Ranking antibody variants against the HigA antidote

The target is an addiction module HigA family antidote from Bacteroidota: MKRQMRNIHPGEILREEVIYANEISVTDAAEMLGISRQSLNKIIHEKSDITPEMSFRIAKVFGGTADIWANMQTKFNLQLAAEKTRELNLKPFDYKHSA

The starting antibody Fv, with its heavy (HC) and light (LC) chains each numbered sequentially: VH: QVQLVQSGAEVKKPGASVKVSCKAFGYTSTPQLTHWVRQAPGQGLEWVGWIFSLDDFTRYAQKFQGRVTMTRDTSISTAYMELSRLRSDDTAVYYCARRNFLVFAPKERYWGQGTMVTVSS VL: DIQMTQSPSSVSASVGDRVTIACQASQSISSYLNWYQQRPGKAPQLLIYKASKLQSGVPSRFSGSGSGTDFTLTINSLQPEDFATYYCQQHYGSGRTFGGGTKLEIK

A model of the two together, with the target as the first chain:
């Protein structure tokens, strides 16, 4: 049986491995990132994407690279889009039968 | 292997100040948090505050606001805690604790050996 | 500040026993709770983080459970090296408060 992989939002990693694991509050982390607590809450509860700008802020303050954070977000979004696209019944363009 | 070494024991009179150091060996230049925790003789643990290795972000427990200052010297991998206007109830062992702030590497937590600060008249 | 209440304040137990230590927060702290072990004359060491996750190198006889306001630390098959004082610690709020500690004495 193939192991099922969860689609992991990078906000979960930020919450669990950065904020929680370092025993800092969401309020403290938001101040360190230069954003509001509400904005950070949306990210760590997976209600907002980590934008390219946010990727650089996170990398500067907490480590990693901006690319790592941005790529995790892109991977999450692509997996969601792939699931939705299957529901649309889209057909490839037929170049041989074009009028 | 990371090791935290704290400065030696101190005896102070009420009203004086004390500055405890915490030097790290084996750390890289990654972002780090240094927490300070104290323990009075026969008592439990009490959090004093933390300092972040990038920028001068600090957070102090409300009890210590106005009396504690935490600083750092990244060139020698050392964090400091200074407590002023000492009282007899500040007598305690003061511990520093650091963790590796590496996002994508194993999390490790390290404690210093403790520094006894005795405040007596 | 969020108050952390530990019970019991001390417990005596024999090698091989199962011991349970309780910690209660004055308000919900979700799962932002750590358990520390402090052996006599030593600095504290992390045992459990996020209420239930074992720190690397901690024996599997240690386990944690709970969320919200009520948390427990359980030691299965108590060993002589488990003689220590145990502290819970919350980090949900801006204050980092510890429980009062539970001293575990081995008979």
């Amino acid at each position: 049986m193939k192991r099922q992989m969860r689609n992991i939002h990078p906000g979960e990693i930020l919450r669990e491995e950065v904020i929680y694991a370092n025993e800092i509050s969401v309020t403290d982390a938001a101040e360190m990132l230069g954003i509001s607590r509400q904005s950070l809450n949306k990210i760590i509860h997976e209600k907002s994407d980590i934008t390219p700008e946010m990727s650089f802020r996170i990398a500067k303050v907490f480590g990693g690279t901006a690319d790592i954070w941005a790529n995790m977000q892109t991977k999450f979004n692509l997996q969601l889009a792939a699931e939705k696209t299957r529901e649309l019944n889209l057909k490839p363009f037929d170049y041989k039968h074009s009028a | 292997q990371v090791q935290l070494v704290q400065s030696g024991a101190e005896v102070k009179k009420p009203g004086a100040s004390v500055k405890v150091s915490c030097k790290a060996f084996g750390y890289t230049s990654t972002p780090q948090l240094t927490h300070w925790v104290r323990q009075a003789p026969g008592q439990g643990l009490e959090w004093v505050g933390w300092i972040f290795s990038l920028d001068d972000f600090t957070r102090y427990a409300q009890k210590f606001q106005g009396r504690v200052t935490m600083t750092r010297d990244t060139s020698i991998s050392t964090a400091y805690m200074e407590l002023s206007r000492l009282r007899s109830d500040d007598t305690a062992v003061y511990y520093c604790a650091r963790r590796n702030f590496l996002v994508f590497a194993p999390k490790e937590r390290y404690w210093g050996q403790g520094t006894m600060v005795t405040v007596s008249s | 500040d969020i108050q952390m209440t530990q019970s019991p304040s001390s417990v005596s137990a024999s090698v091989g026993d199962r011991v349970t230590i309780a910690c209660q927060a004055s308000q919900s702290i979700s799962s932002y709770l750590n358990w520390y072990q402090q052996r006599p004359g030593k600095a504290p060491q992390l045992l459990i983080y996020k209420a239930s996750k074992l720190q690397s190198g901690v024996p599997s006889r240690f386990s944690g459970s709970g969320s919200g306001t009520d948390f427990t630390l359980t030691i299965n098959s108590l060993q002589p090296e488990d003689f220590a004082t145990y502290y819970c610690q919350q980090h949900y709020g801006s204050g980092r408060t510890f429980g009062g500690g539970t001293k575990l004495e081995i008979k």

Every structure and binding outcome here is a computer prediction, and none comes from an experiment.

1. What does HC F101L do to the starting design? It brings a large predicted gain. In this CDR-H3 position, phenylalanine rests against target N22 and F62. Leucine keeps both, reaches target M32 and forms a backbone hydrogen bond to N22. Nearby, HC V103 and HC K107 gain hydrogen bonds, although some hydrophobic contacts disappear. The smaller side chain may let the loop settle more snugly. This mutant becomes the template, the design on which further mutations are made.

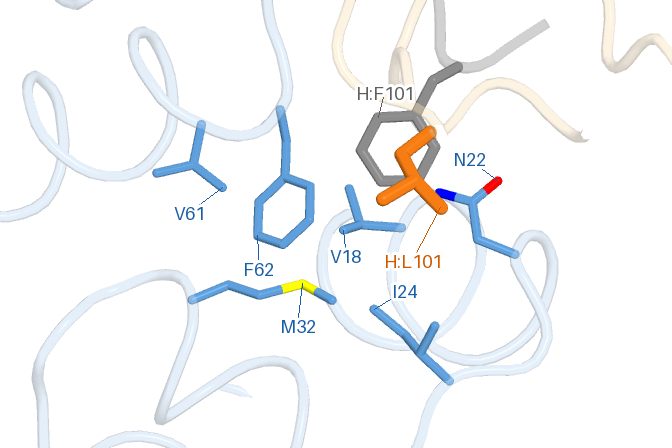
HC F101L is shown with the old side chain in gray, the new one in orange and target residues, including N22, M32 and F62, in blue. Dashes in these pictures mark polar contacts in a single prediction; the text follows the consensus of the predictions, so the two can differ.

2. How does HC P31V compare? Predicted binding is essentially unchanged, and the template stays. The CDR-H1 proline lies against target V61, whereas valine only grazes K60 and V61. Elsewhere, new light-chain contacts with target E16 and Y20 may offset lost hydrogen bonds to target N22 and E23.

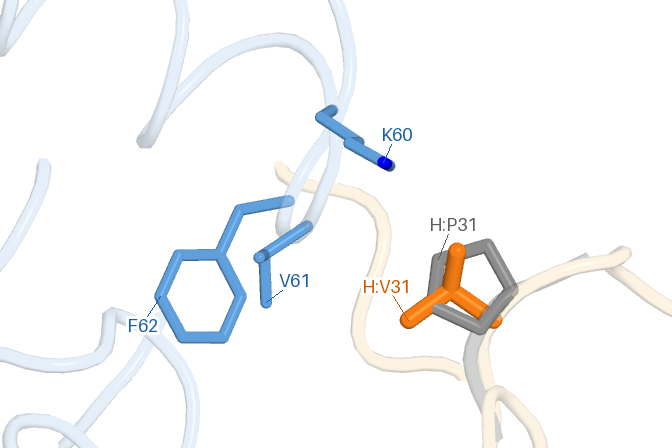
HC P31V appears beside target K60, V61 and F62.

3. What about HC L101I with LC Y49Q? The pair gives a predicted loss. Isoleucine keeps leucine's contacts with target N22 and F62 but misses M32. In the framework, glutamine trades tyrosine's faint contact with target Y20 for hydrogen bonds to E23 and the A21 backbone. Those bonds may not repay the lost packing, though neither mutation is tested alone.

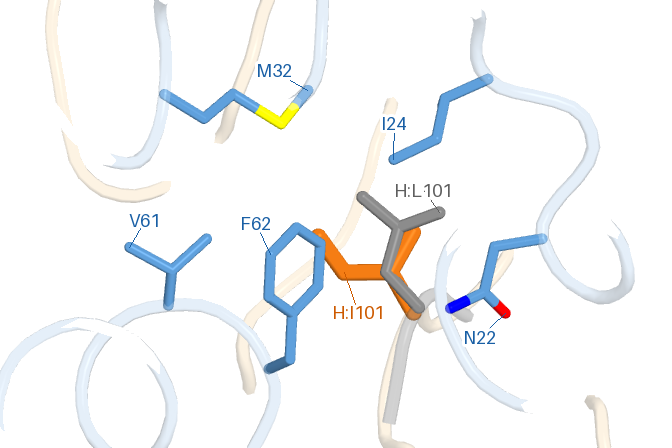
HC L101I is drawn with target N22, I24, M32, V61 and F62.

4. Does HC F104Y make a difference? Yes, a large predicted loss. The CDR-H3 phenylalanine nestles against target G64, I68 and W69, but with tyrosine the complex cannot be modelled reliably. One plausible reason is that the added hydroxyl is costly to bury on such a nonpolar patch.

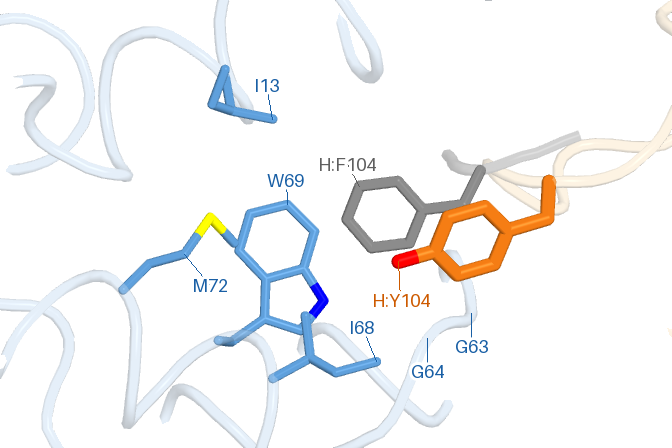
HC F104Y is shown among target residues including G64, I68, W69 and M72.

5. What happens with HC L101G? A large loss is predicted, with no dependable binding arrangement. Glycine removes the side chain that sits against target N22, M32 and F62. It probably leaves a gap there and makes CDR-H3 floppier too.

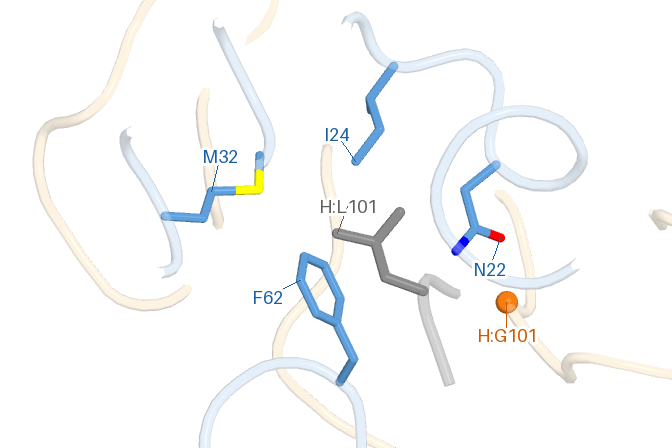
HC L101G is overlaid on the template's pose beside target N22, I24, M32 and F62.

6. How do HC F104I and LC N34Y fare together? They produce a large predicted loss. Isoleucine replaces the flat ring lying on target I68 and W69, while a bulky tyrosine replaces the CDR-L1 asparagine that hydrogen-bonds to target E23. Either could spoil the fit, and the mutant's placement is too uncertain to say which.

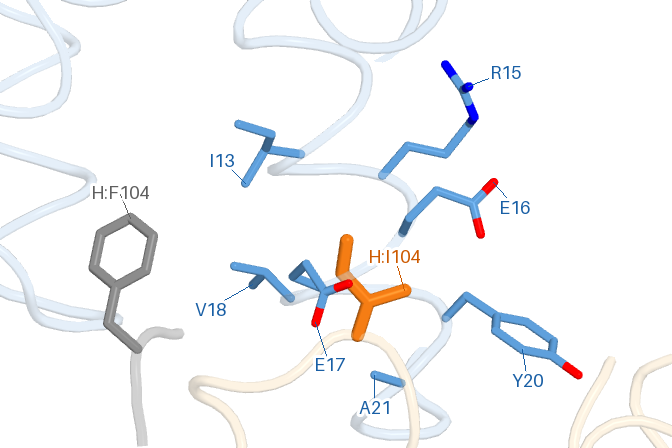
HC F104I is overlaid on the template's pose, with target residues including I13, E17 and V18.

7. What is the effect of LC S31R? The result is a large predicted loss. This CDR-L1 serine only brushes target Y20, and the arginine mutant yields no trustworthy complex. So marginal a contact does not explain the size of the drop.

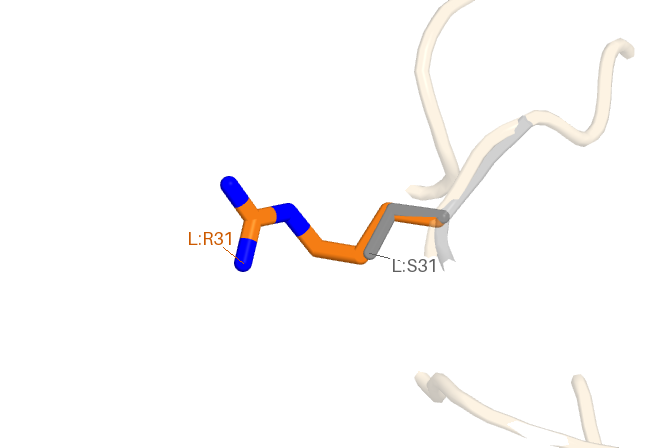
LC S31R is overlaid on the template's pose, with no target residue near enough to draw.

8. Where do HC L102A and HC R109M leave the design? At a predicted loss. Both lie in CDR-H3, where HC L102 only skims target F62 and G63, and alanine still skims F62. Methionine stays against target E23 but cannot replace arginine's salt bridge, and HC R99 loses its bridge to E23 too. Weaker charge pairing is a likely cause, though the alanine may contribute.

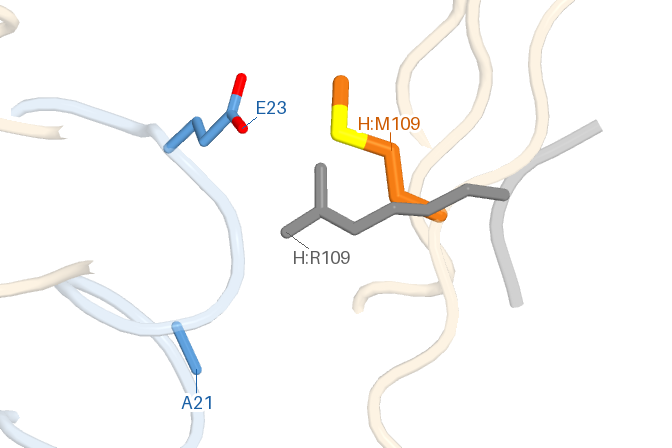
HC R109M is shown next to target A21 and E23.

9. What comes of pairing HC P31N with HC L33Y? This CDR-H1 pair shows a large predicted loss. In the template, the proline meets target V61, and the leucine lightly touches target I24 and M32. Tyrosine might crowd that space, but without a reliable model of the mutant, this comparison cannot separate the two mutations.

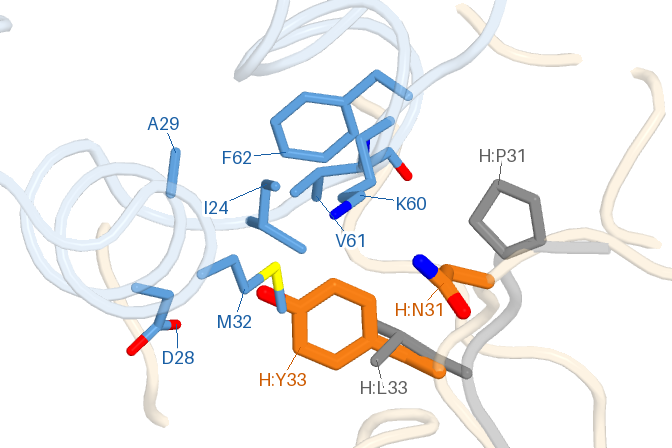
HC L33Y and HC P31N are overlaid on the template's pose near target residues including I24, M32, K60 and V61.

10. And HC L54P with HC R109M? The predicted loss is large. Proline in CDR-H2 gives up leucine's contact with target V61 and finds no lasting replacement. Methionine again removes a salt bridge to target E23, which it now hardly reaches. Both mutants carrying HC R109M fall behind, suggesting that the charge matters, although neither isolates it.

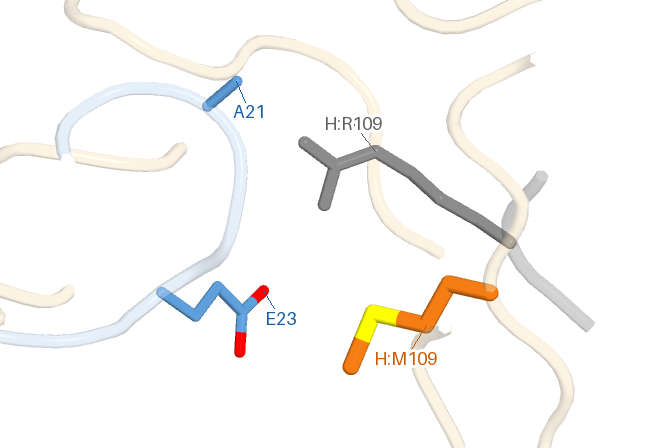
HC R109M is drawn with target A21 and E23.

11. How does the design respond to HC V103L? With a predicted loss. This CDR-H3 valine fits against target V18, G63 and W69. Leucine preserves the backbone hydrogen bond to target F62 and the W69 contact, but loses V18 and G63, while neighboring HC F104 loses target G64 and W69. The longer side chain seems to unsettle this stretch of the loop.

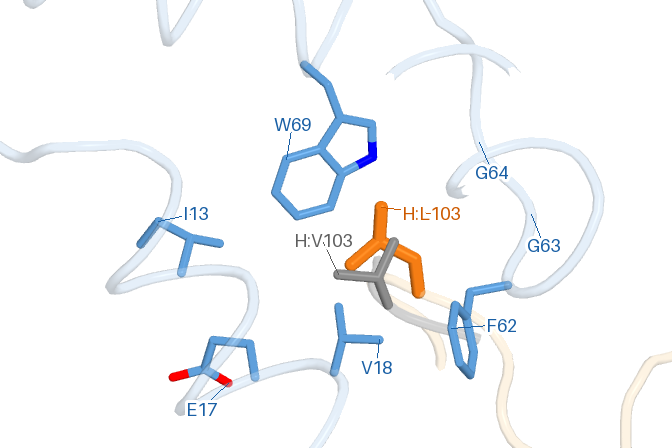
HC V103L appears among target residues including V18, F62, G63 and W69.

12. What do HC R99E and LC G93S do? Together they cause a large predicted loss, leaving no convincing complex. HC R99 in CDR-H3 forms a salt bridge with target E23, so a glutamate there would be expected to repel it. The CDR-L3 glycine makes only glancing contact with target S25, but an effect of the serine cannot be excluded.

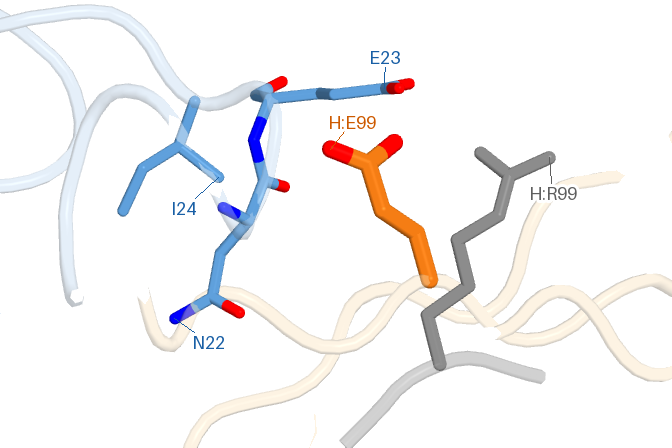
HC R99E is overlaid on the template's pose beside target N22, E23 and I24.

13. Where does HC L101Y rank? Far below the template, a large predicted loss. Leucine fits among target N22, M32 and F62, whereas the tyrosine mutant cannot be placed with confidence. Since phenylalanine, isoleucine and glycine also trail leucine, the site appears to select for shape as well as hydrophobicity.

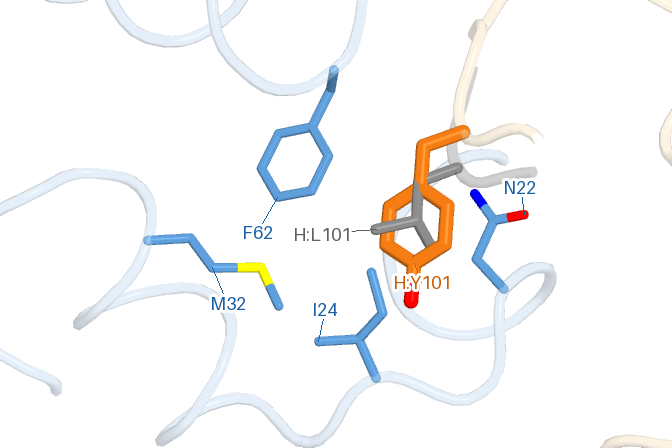
HC L101Y is shown with target N22, I24, M32 and F62.

14. What follows from HC L54A plus LC H91G? A large loss is predicted. Alanine shortens the CDR-H2 side chain that meets target V61, and glycine deletes the CDR-L3 ring lying against target E23. No reliable arrangement emerges, perhaps because packing is removed in separate places, but each mutation's share is unknown.

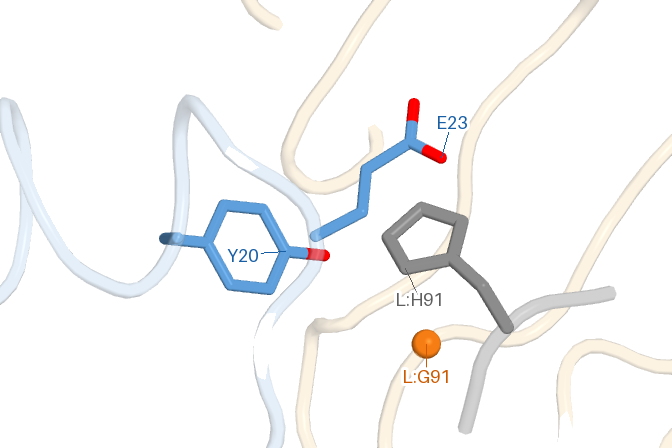
LC H91G is drawn beside target Y20 and E23.

15. How does HC P31V combine with HC L101F? The combination is a large predicted loss. Valine again only grazes target K60 and V61. Phenylalanine touches target N22, I24, M32 and F62, yet the hydrogen bonds to N22 from its own backbone position and from HC K107 are gone. Because HC P31V alone is neutral and HC L101F reverses mutant 1, phenylalanine is the likely cause. Touching more of the target need not mean fitting it better.

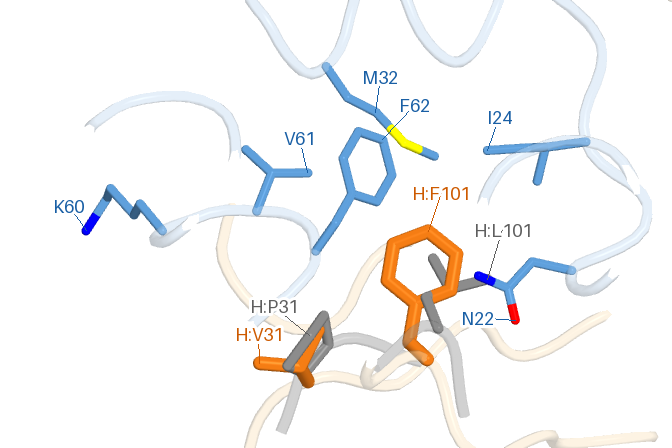
HC L101F and HC P31V appear with target residues including N22, M32, V61 and F62.

16. What does LC N34R change? It leads to a predicted loss. Arginine turns this CDR-L1 position's hydrogen bond with target E23 into a salt bridge, while HC K107 loses its bond to the target E17 backbone. In the template, E23 already pairs with HC R99 and HC R109, so another arginine may add more crowding than attraction.

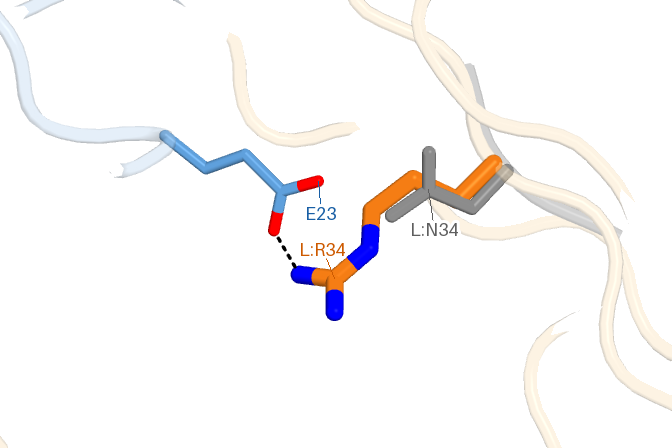
LC N34R is shown next to target E23.

17. What happens when HC F57L accompanies LC S31I? There is a predicted gain, and both mutations enter the template. In CDR-H2, leucine covers target E31 and M32 just as phenylalanine does. In CDR-L1, isoleucine makes no consistent contact where serine brushes target Y20. Some interactions elsewhere vanish, including the salt bridge from LC K50 to target E16, so the contacts do not explain the gain, and neither mutation can take sole credit.

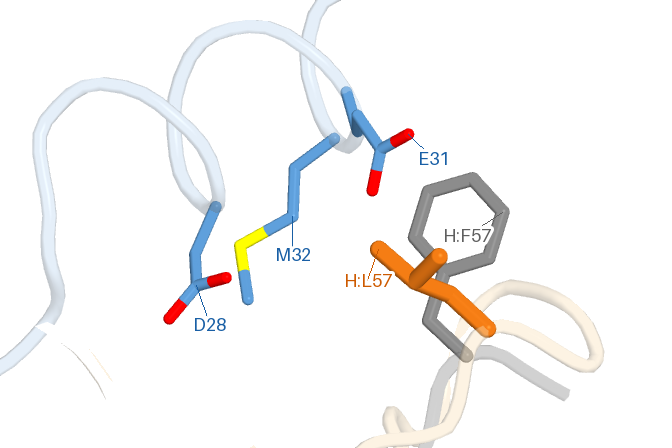
HC F57L is drawn with target D28, E31 and M32.

18. How does HC P31N fare with LC R96Y? The pair delivers a predicted gain, and both are kept. Asparagine replaces proline's contact with target V61 by hydrogen bonds to the K60 and V61 backbone. In CDR-L3, tyrosine gives up arginine's bond to the target E23 backbone, but lies against I24 and D28 and hydrogen-bonds to D28 and the S25 backbone. HC W50 also gains a bond to target D28. These additions plausibly outweigh the losses, though neither mutation is isolated. Since HC P31N is accommodated here, suspicion for mutant 9 shifts toward HC L33Y.

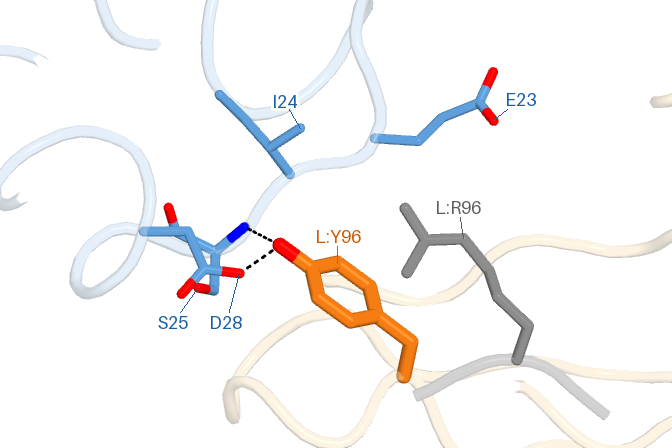
LC R96Y is shown beside target E23, I24, S25 and D28.

Mutant 18 ranks best overall, with a large predicted gain over the start. It carries HC P31N, HC F57L, HC F101L, LC S31I and LC R96Y.

Its sequence is: VH: QVQLVQSGAEVKKPGASVKVSCKAFGYTSTNQLTHWVRQAPGQGLEWVGWIFSLDDLTRYAQKFQGRVTMTRDTSISTAYMELSRLRSDDTAVYYCARRNLLVFAPKERYWGQGTMVTVSS VL: DIQMTQSPSSVSASVGDRVTIACQASQSISIYLNWYQQRPGKAPQLLIYKASKLQSGVPSRFSGSGSGTDFTLTINSLQPEDFATYYCQQHYGSGYTFGGGTKLEIK

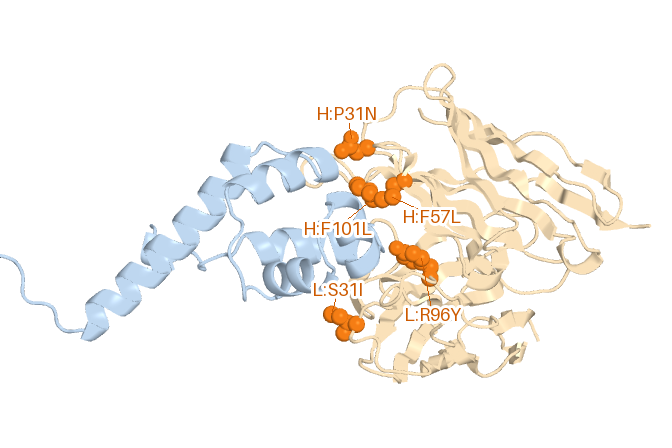
The whole final complex is shown with the target in pale blue, the binder in pale orange and the side chains that differ from the start as orange spheres.

So what does this target want from a binder? The predictions favor closely fitted hydrophobic side chains in CDR-H3: leucine at HC 101 against target N22, M32 and F62, a compact valine at HC 103, and phenylalanine at HC 104 against target I68 and W69. In CDR-H2, HC F52, HC L54 and HC L57 extend the nonpolar surface over target M32 and V61.

They also favor well-placed polar partners. HC R99 and HC R109 supply positive charge for target E23, as HC R59 does for target D28 and E31. Asparagine at HC 31 and tyrosine at LC 96, favored as a pair, hydrogen-bond to the target's backbone.

The predictions argue against aromatic rings or glycine at HC 101, leucine at HC 103, tyrosine at HC 104, and arginine at LC 31 or LC 34. Less firmly, because the evidence comes from paired mutations, they discourage replacing the CDR-H3 arginines, enlarging HC L33, or trimming HC L54 and LC H91.